# Mutations in a nanobody designed against the LktB peptidase domain

The target was the peptidase C39 domain of the leukotoxin translocation ATP-binding protein LktB from Mannheimia haemolytica.

Target sequence: MEANHQRNDLGLVALTMLAQYHNISLNPEEIKHKFDLDGKGLSLTSWLLAAKSLALKAKHIKKEISRLHLVNLPALVWQDNGKHFLLVKVDTDNNRYLTYNLEQDAPQILSQDEFEACYQGQLILV

Starting nanobody (VHH), numbered sequentially along the chain: QVQLQESGGGLVQAGGSLRLSCAASGYNFIFATNGWYRQAPGKEREFVAAIGAFGRTYYADSVKGRFTISRDNAKNTVYLQMNSLKPEDTAVYYCAAFVIEDFERRTYWGQGTQVTVSS

Folding the sequences together gives this model.
Amino acid sequence: MEANHQRNDLGLVALTMLAQYHNISLNPEEIKHKFDLDGKGLSLTSWLLAAKSLALKAKHIKKEISRLHLVNLPALVWQDNGKHFLLVKVDTDNNRYLTYNLEQDAPQILSQDEFEACYQGQLILV
Amino acid sequence: QVQLQESGGGLVQAGGSLRLSCAASGYNFIFATNGWYRQAPGKEREFVAAIGAFGRTYYADSVKGRFTISRDNAKNTVYLQMNSLKPEDTAVYYCAAFVIEDFERRTYWGQGTQVTVSS
Repeated sequence: MEANHQRNDLGLVALTMLAQYHNISLNPEEIKHKFDLDGKGLSLTSWLLAAKSLALKAKHIKKEISRLHLVNLPALVWQDNGKHFLLVKVDTDNNRYLTYNLEQDAPQILSQDEFEACYQGQLILV
Repeated sequence: QVQLQESGGGLVQAGGSLRLSCAASGYNFIFATNGWYRQAPGKEREFVAAIGAFGRTYYADSVKGRFTISRDNAKNTVYLQMNSLKPEDTAVYYCAAFVIEDFERRTYWGQGTQVTVSS
């Protein structure tokens, strides 16, 4: 599968999707031009500034798995290696997590073990 | 309730073009994967194209370079632009939505629209 080099910034993909969820249109190329200062994708700081420029109220937090059912979802799971994904819903009764895989552009249901294997403890709430 | 309504099918000469549309409602369109499948008489329904919520596209090898799937999130509509049509593209084309509702995977289908490519 050929990955489009402009689509490899999962932060920009996530911002576009979360903006749409909140009924805000954006031009991804304009956001990239204004906020991707070194061409290596949006940093955490640039992501938050880009969200602010769209009037999205975004907050970076650290949150343990046992408390994820208490936060407003969908949220961006921020990954230090840039492999971000969205957390859409938590099923506490069955320890399942509805996520959105930004690389695959598809939803996934993760088990507790699968989610623990990839979650690094950081969220951006929108 | 989920509704998918295809339009744009018809009869076309080989080498011609058609654009199929699928109007969608009743689910959260922005987190859904949408696709087109087709079924020729006497054959199994086969994958044609799919598009994710951010626009990542997937195509069957038989249609790559000729067909383009797209989506308009403001209109909750998915399109299939079919160019350079061949008689072997003749089939009923079905719009599909792949969603997760209450942690269950569900597939919804439209009624289908006939595409006939004459030689």

All structures and effects on binding described here were computed predictions, presumably reasonable estimates, and none was measured.

## Round 1: A53R

The CDR2 mutation A53R was disfavored by the calculation, and the starting design remained the current lead. Ala53 had hydrogen-bonded through its backbone to target Tyr100 and Asp105. Arginine kept these bonds and reached target Gln20, packing against it and forming a hydrogen bond. Meanwhile, binder Asn73 lost its hold on Gln20, and binder Phe31 separated from target Tyr100. The long, charged side chain may have disturbed its neighbors, at a cost that new contacts near the target's N-terminus did not repay.

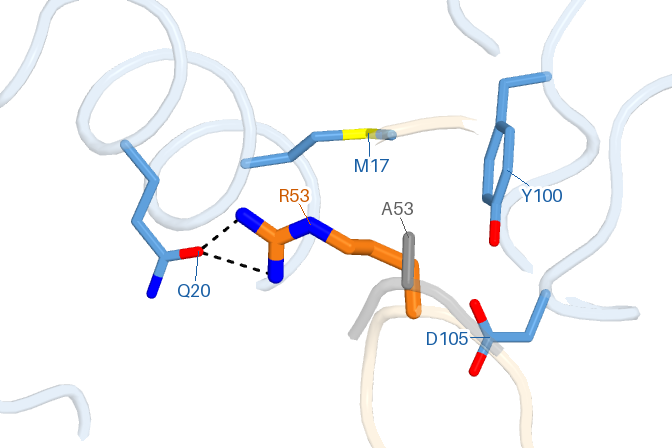
A53R, with the old side chain in gray, the new one in orange, and target Met17, Gln20, Tyr100 and Asp105 in blue. Only one of the repeated predictions is pictured each time, with dashes for its possible hydrogen bonds; the text counts only contacts that most of the models share.

## Round 2: I100V

I100V, in CDR3, was predicted to be tolerated without benefit and was not kept. Valine, shorter by one carbon, rested against target Leu98, Pro107 and Ile109 as isoleucine had, suggesting that either branched side chain suited this nonpolar patch. Elsewhere, contacts appeared near the target's N-terminus, while binder Phe103 lost touch with target Ile109.

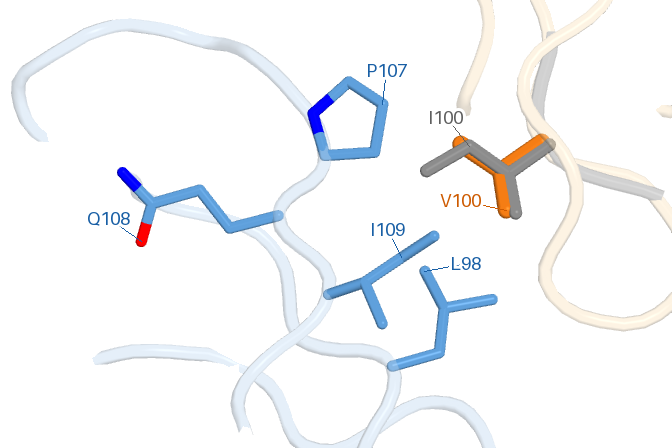
I100V beside target Leu98, Pro107, Gln108 and Ile109.

## Round 3: R56N

The calculation was indifferent to R56N in CDR2, so arginine stayed. Arg56 had hydrogen-bonded to the backbone of target Glu103, lain along Gln104 and Asp105, and bonded to Asp105 through its own backbone. The shorter, neutral asparagine replaced all this with a side-chain hydrogen bond to Asp105. The even exchange suggested that neither the reach nor the charge of arginine was essential.

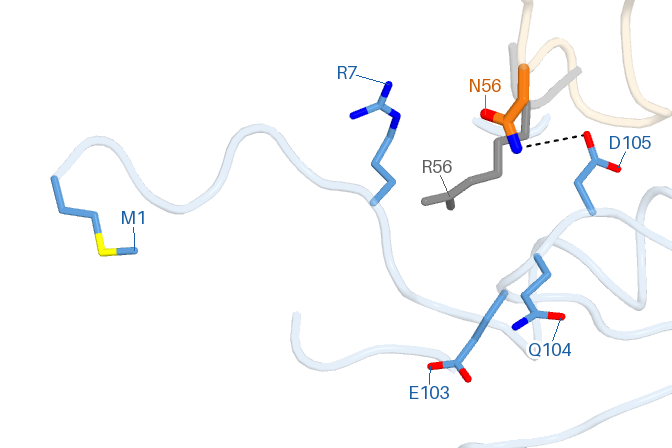
R56N with target Met1, Arg7, Glu103, Gln104 and Asp105.

## Round 4: F31W

F31W, in CDR1, was predicted to be neutral and was set aside. Phe31 had sat among target Met17, Tyr21, Pro74, Val88 and Tyr100. Tryptophan occupied the same largely hydrophobic site, exchanging Val88 for Leu86. The site appeared to have room for the larger ring but to offer no reward for it.

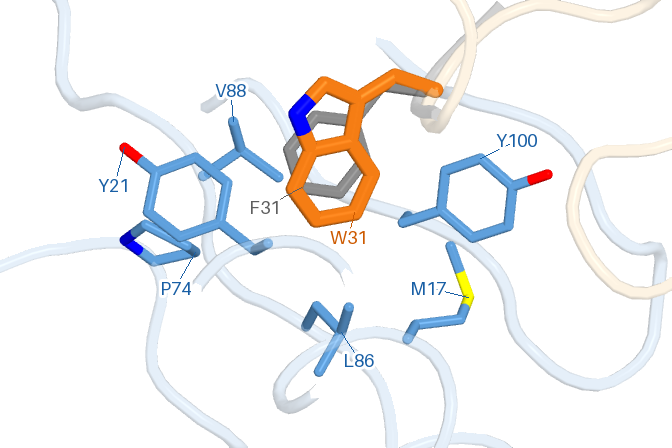
F31W among target Met17, Tyr21, Pro74, Leu86, Val88 and Tyr100.

## Round 5: F54L

The calculation favored F54L in CDR2, and this variant became the current lead. Phe54 had contacted target Val13 and Asp105, with a backbone hydrogen bond to the latter. Leucine preserved these interactions and added packing against target Met17, Tyr100 and Leu102. Although smaller, its branched, more flexible side chain probably fitted among these hydrophobic residues better than a flat ring did.

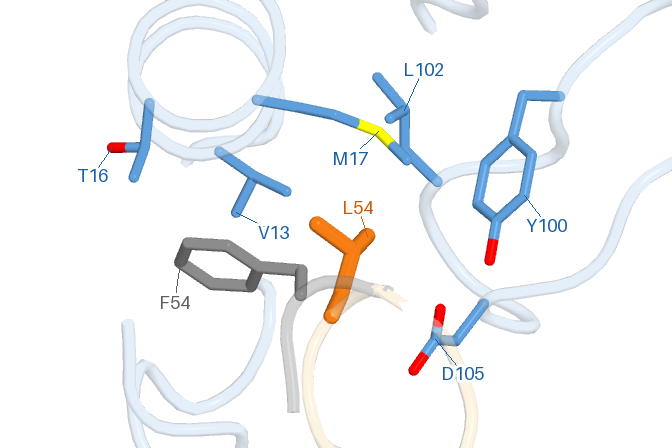
F54L with target Val13, Thr16, Met17, Tyr100, Leu102 and Asp105.

## Round 6: G52T

G52T, also in CDR2, was predicted to be advantageous and joined F54L in the current lead. Gly52, lacking a side chain, had only grazed target Tyr100 and Asp105. Threonine packed against Asp105 and hydrogen-bonded to it, a natural pairing of a hydroxyl with a carboxylate. Backbone hydrogen bonds were lost from binder Ala53 to target Tyr100 and Asp105, and from binder Gly55 to Asp105. The new side-chain interaction, perhaps helped by a less flexible loop, apparently outweighed these losses.

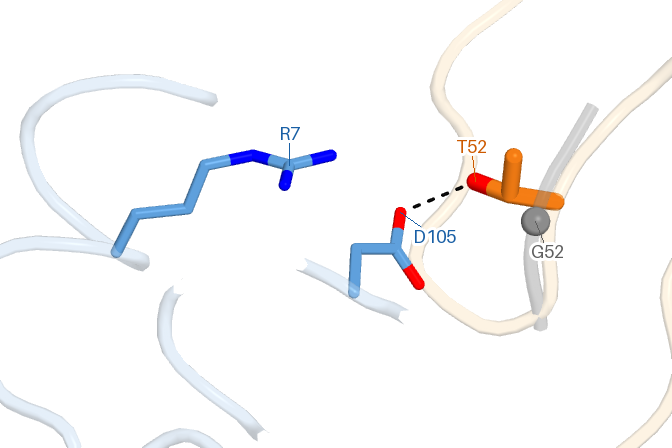
G52T beside target Arg7 and Asp105.

## Round 7: R56A

Shortening the CDR2 arginine with R56A was predicted to be tolerated, leaving the current lead unchanged. In this background Arg56 made only glancing contact with target Asp105, and alanine did the same. With the side chain already largely disengaged, there was presumably little to lose by removing most of it.

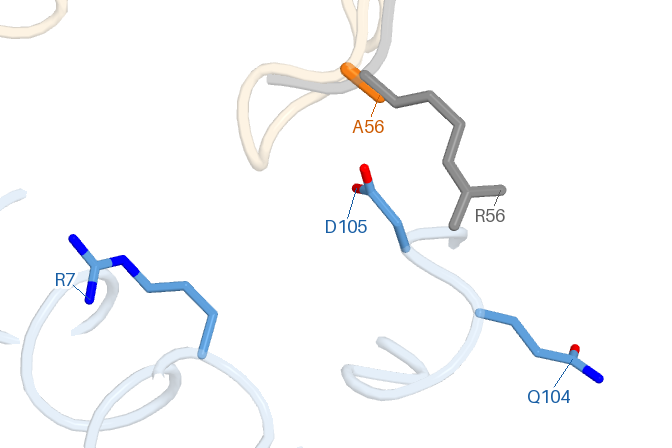
R56A near target Arg7, Gln104 and Asp105.

## Round 8: N28M

N28M, in CDR1, was neither favored nor disfavored by the calculation and was not carried forward. Asn28 had no consistent partner on the target, whereas methionine reached target Val88. The nonpolar pairing was chemically reasonable, but it may have been too peripheral to matter.

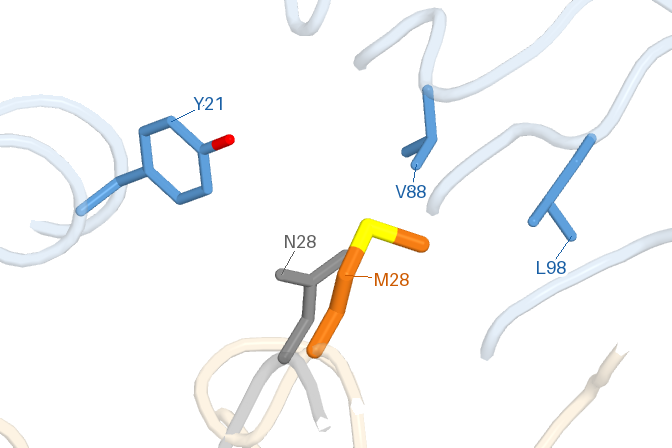
N28M with target Tyr21, Val88 and Leu98.

## Round 9: F103K

The CDR3 mutation F103K was predicted to be severely damaging and was rejected. Phe103 had lain across the target's strands, contacting Lys89, Val90, Asp91, Arg96, Tyr97, Leu98 and Ile109. Lysine found no stable contact, and the nanobody shifted on the target. Packing was lost between binder Phe31 and target Tyr21, binder Thr52 and target Asp105, and binder Ile100 and target Leu98. New contacts, including a salt bridge from binder Arg56 to target Asp105, did not compensate. The broad aromatic ring probably anchored the binder in a way that a flexible, charged chain could not.

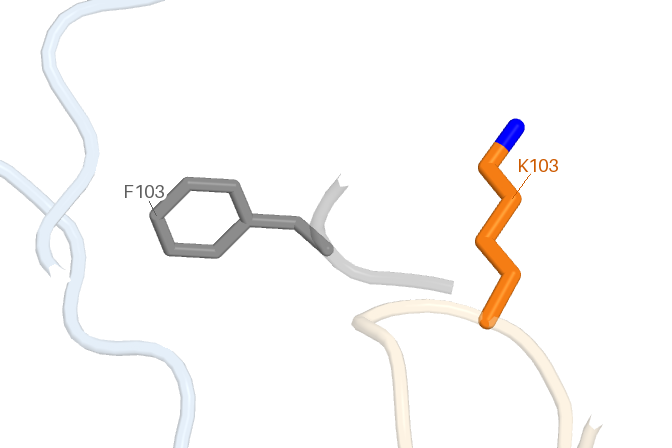
F103K, with the previous binder superimposed on the new pose and no target residue near enough to be drawn.

## Round 10: I100V

Tested in the G52T/F54L background, I100V made no appreciable difference to the prediction, and isoleucine was retained. Both CDR3 side chains contacted target Leu98, Pro107 and Ile109. Binder Ile30 gained packing against target Met17, and binder Arg56 a hydrogen bond to the backbone of target Glu103, without any net advantage.

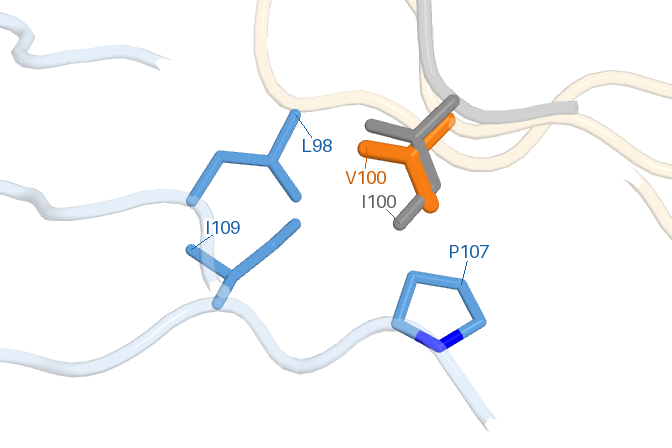
I100V against target Leu98, Pro107 and Ile109.

## Round 11: R56Q

R56Q was predicted to be tolerated but did not displace the current lead. Where the CDR2 arginine had merely brushed target Asp105, glutamine formed a hydrogen bond with target Asn4. Together with the asparagine and alanine variants, this suggested that position 56 contributed little, whichever polar partner it found.

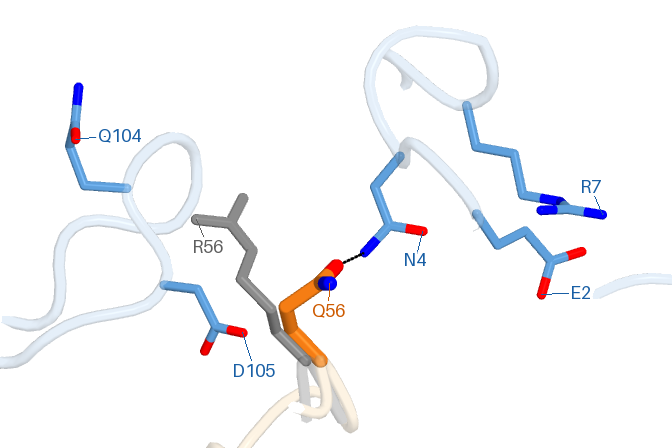
R56Q with target Glu2, Asn4, Arg7, Gln104 and Asp105.

## Round 12: I30V

The calculation slightly favored I30V in CDR1, making I30V/G52T/F54L the current lead. Ile30 had leaned on the helical target residues Gln20 and Tyr21, while valine contacted Met17 and Gln20. The smaller side chain may have settled a little more comfortably against the helix, although the exchange of partners did not clearly explain the small gain.

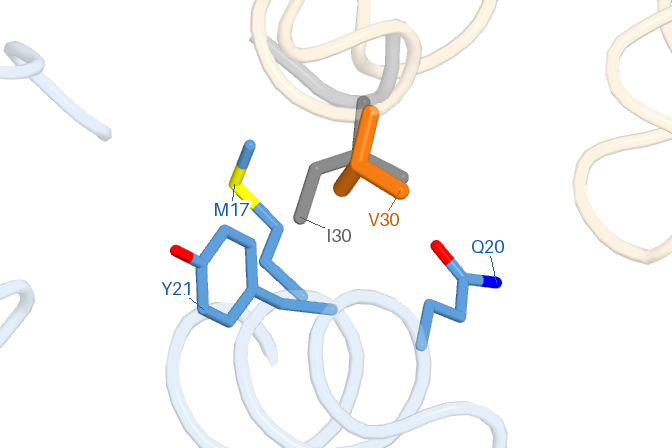
I30V beside target Met17, Gln20 and Tyr21.

## Round 13: A53G

A53G, in CDR2, came out neutral in the calculation and was not adopted. In the current lead Ala53 packed against target Tyr100; glycine made a backbone hydrogen bond to that residue instead. Binder Val30 moved its contact from target Gln20 to Tyr21. The hydrogen bond from binder Asn73 to target Gln20 and the salt bridge from binder Asp102 to target Lys89 both disappeared, which suggested that neither was decisive.

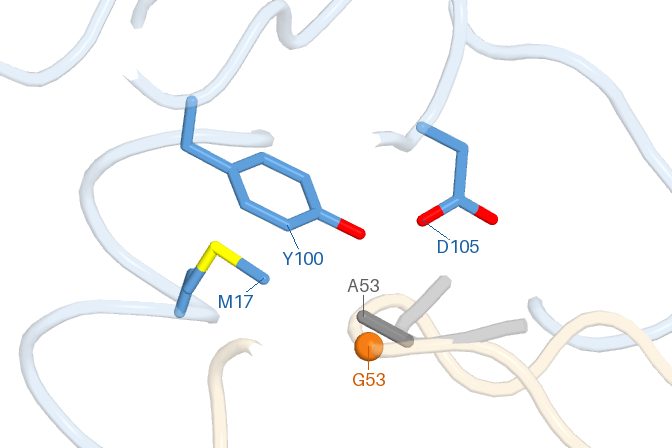
A53G with target Met17, Tyr100 and Asp105.

## Round 14: T52Y

The bulkier CDR2 substitution T52Y was predicted to be tolerated, with no gain, so threonine stayed. Tyrosine gave up the threonine hydrogen bond to target Asp105 but packed against both Asp105 and Ala106. Binder Ala53 also recovered its backbone hydrogen bonds to target Tyr100 and Asp105. These changes may have offset one another, implying more than one workable way to engage Asp105.

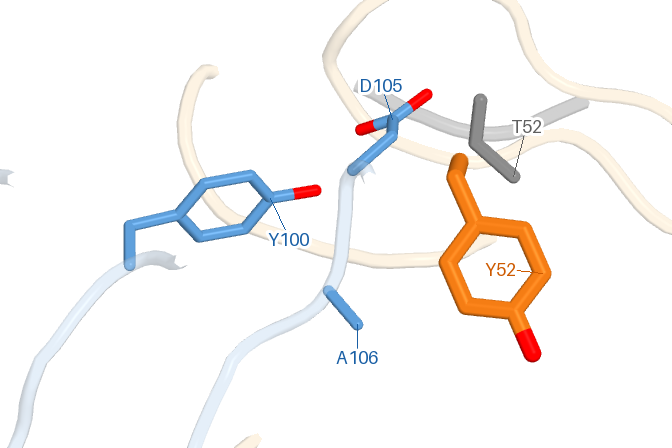
T52Y beside target Tyr100, Asp105 and Ala106.

## Round 15: N28H

The prediction was essentially unchanged by N28H in CDR1, and the current lead stood. Asn28 had only skimmed target Tyr21, whereas the histidine ring packed against it. Elsewhere, binder Arg56 came against the similarly charged target Arg7, and binder Asp102 lost its salt bridge to target Lys89. These changes could have cancelled a small gain, although added packing at position 28 had not helped with methionine either.

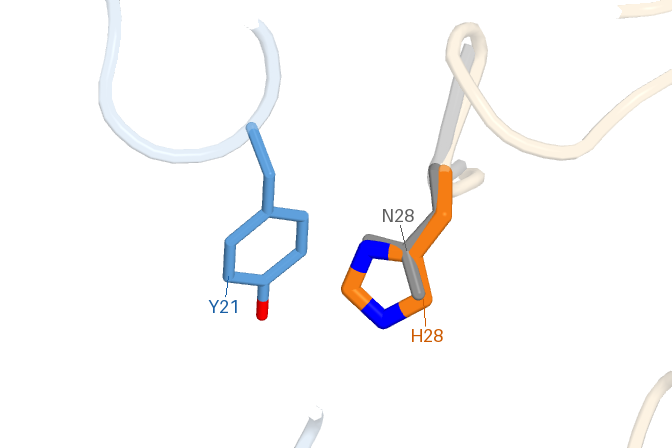
N28H next to target Tyr21.

## Round 16: I100V

Introduced into I30V/G52T/F54L, I100V was again predicted to be neutral and was not kept. Valine preserved the CDR3 contacts with target Leu98, Pro107 and Ile109. Binder Phe103 lost contact with Ile109, binder Asn28 gained packing against target Tyr21, and binder Arg56 approached target Arg7. Agreement across backgrounds suggested that the extra carbon of isoleucine mattered little.

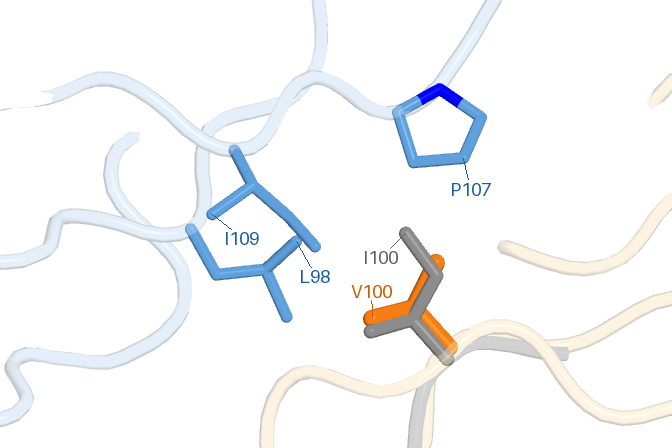
I100V with target Leu98, Pro107 and Ile109.

## Final design: I30V/G52T/F54L

The best design overall carried I30V/G52T/F54L. It was strongly favored by the calculation over the starting nanobody, and its interface was predicted with confidence.

Final sequence: QVQLQESGGGLVQAGGSLRLSCAASGYNFVFATNGWYRQAPGKEREFVAAITALGRTYYADSVKGRFTISRDNAKNTVYLQMNSLKPEDTAVYYCAAFVIEDFERRTYWGQGTQVTVSS

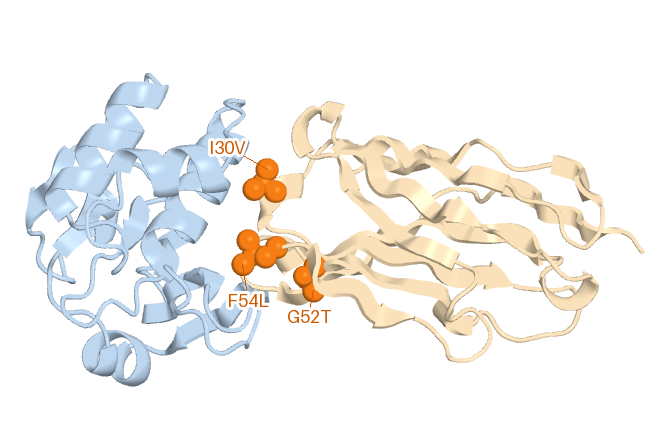
The whole final complex, with the target in pale blue, the binder in pale orange, and the I30V/G52T/F54L side chains as orange spheres.

## What the predictions favored against this target

The predictions favored a binder seated mainly by hydrophobic side chains. In CDR3, Phe103 appeared to be the anchor, spanning the target strands around Lys89 and Leu98, while either isoleucine or valine at binder position 100 covered target Leu98, Pro107 and Ile109. In CDR1, phenylalanine or tryptophan at position 31 suited the site around target Met17, Tyr21 and Pro74, and valine was slightly preferred to isoleucine at position 30.

The clearest gains came in CDR2. Leucine was preferred to phenylalanine at position 54, facing target Val13 and Met17. At position 52, a side chain that engaged target Asp105 was preferred to glycine, with threonine and tyrosine performing about equally. Position 53 was best kept small, as alanine or glycine.

Binder positions 28 and 56 accepted every substitution tried, and new contacts there brought no predicted benefit. The polar links from framework Asn73 to target Gln20 and from CDR3 Asp102 to target Lys89 seemed secondary, although neither binder residue was mutated directly. The changes to avoid, according to the predictions, were long, positively charged side chains at closely packed positions: arginine at 53 and, above all, lysine in place of the aromatic ring at 103.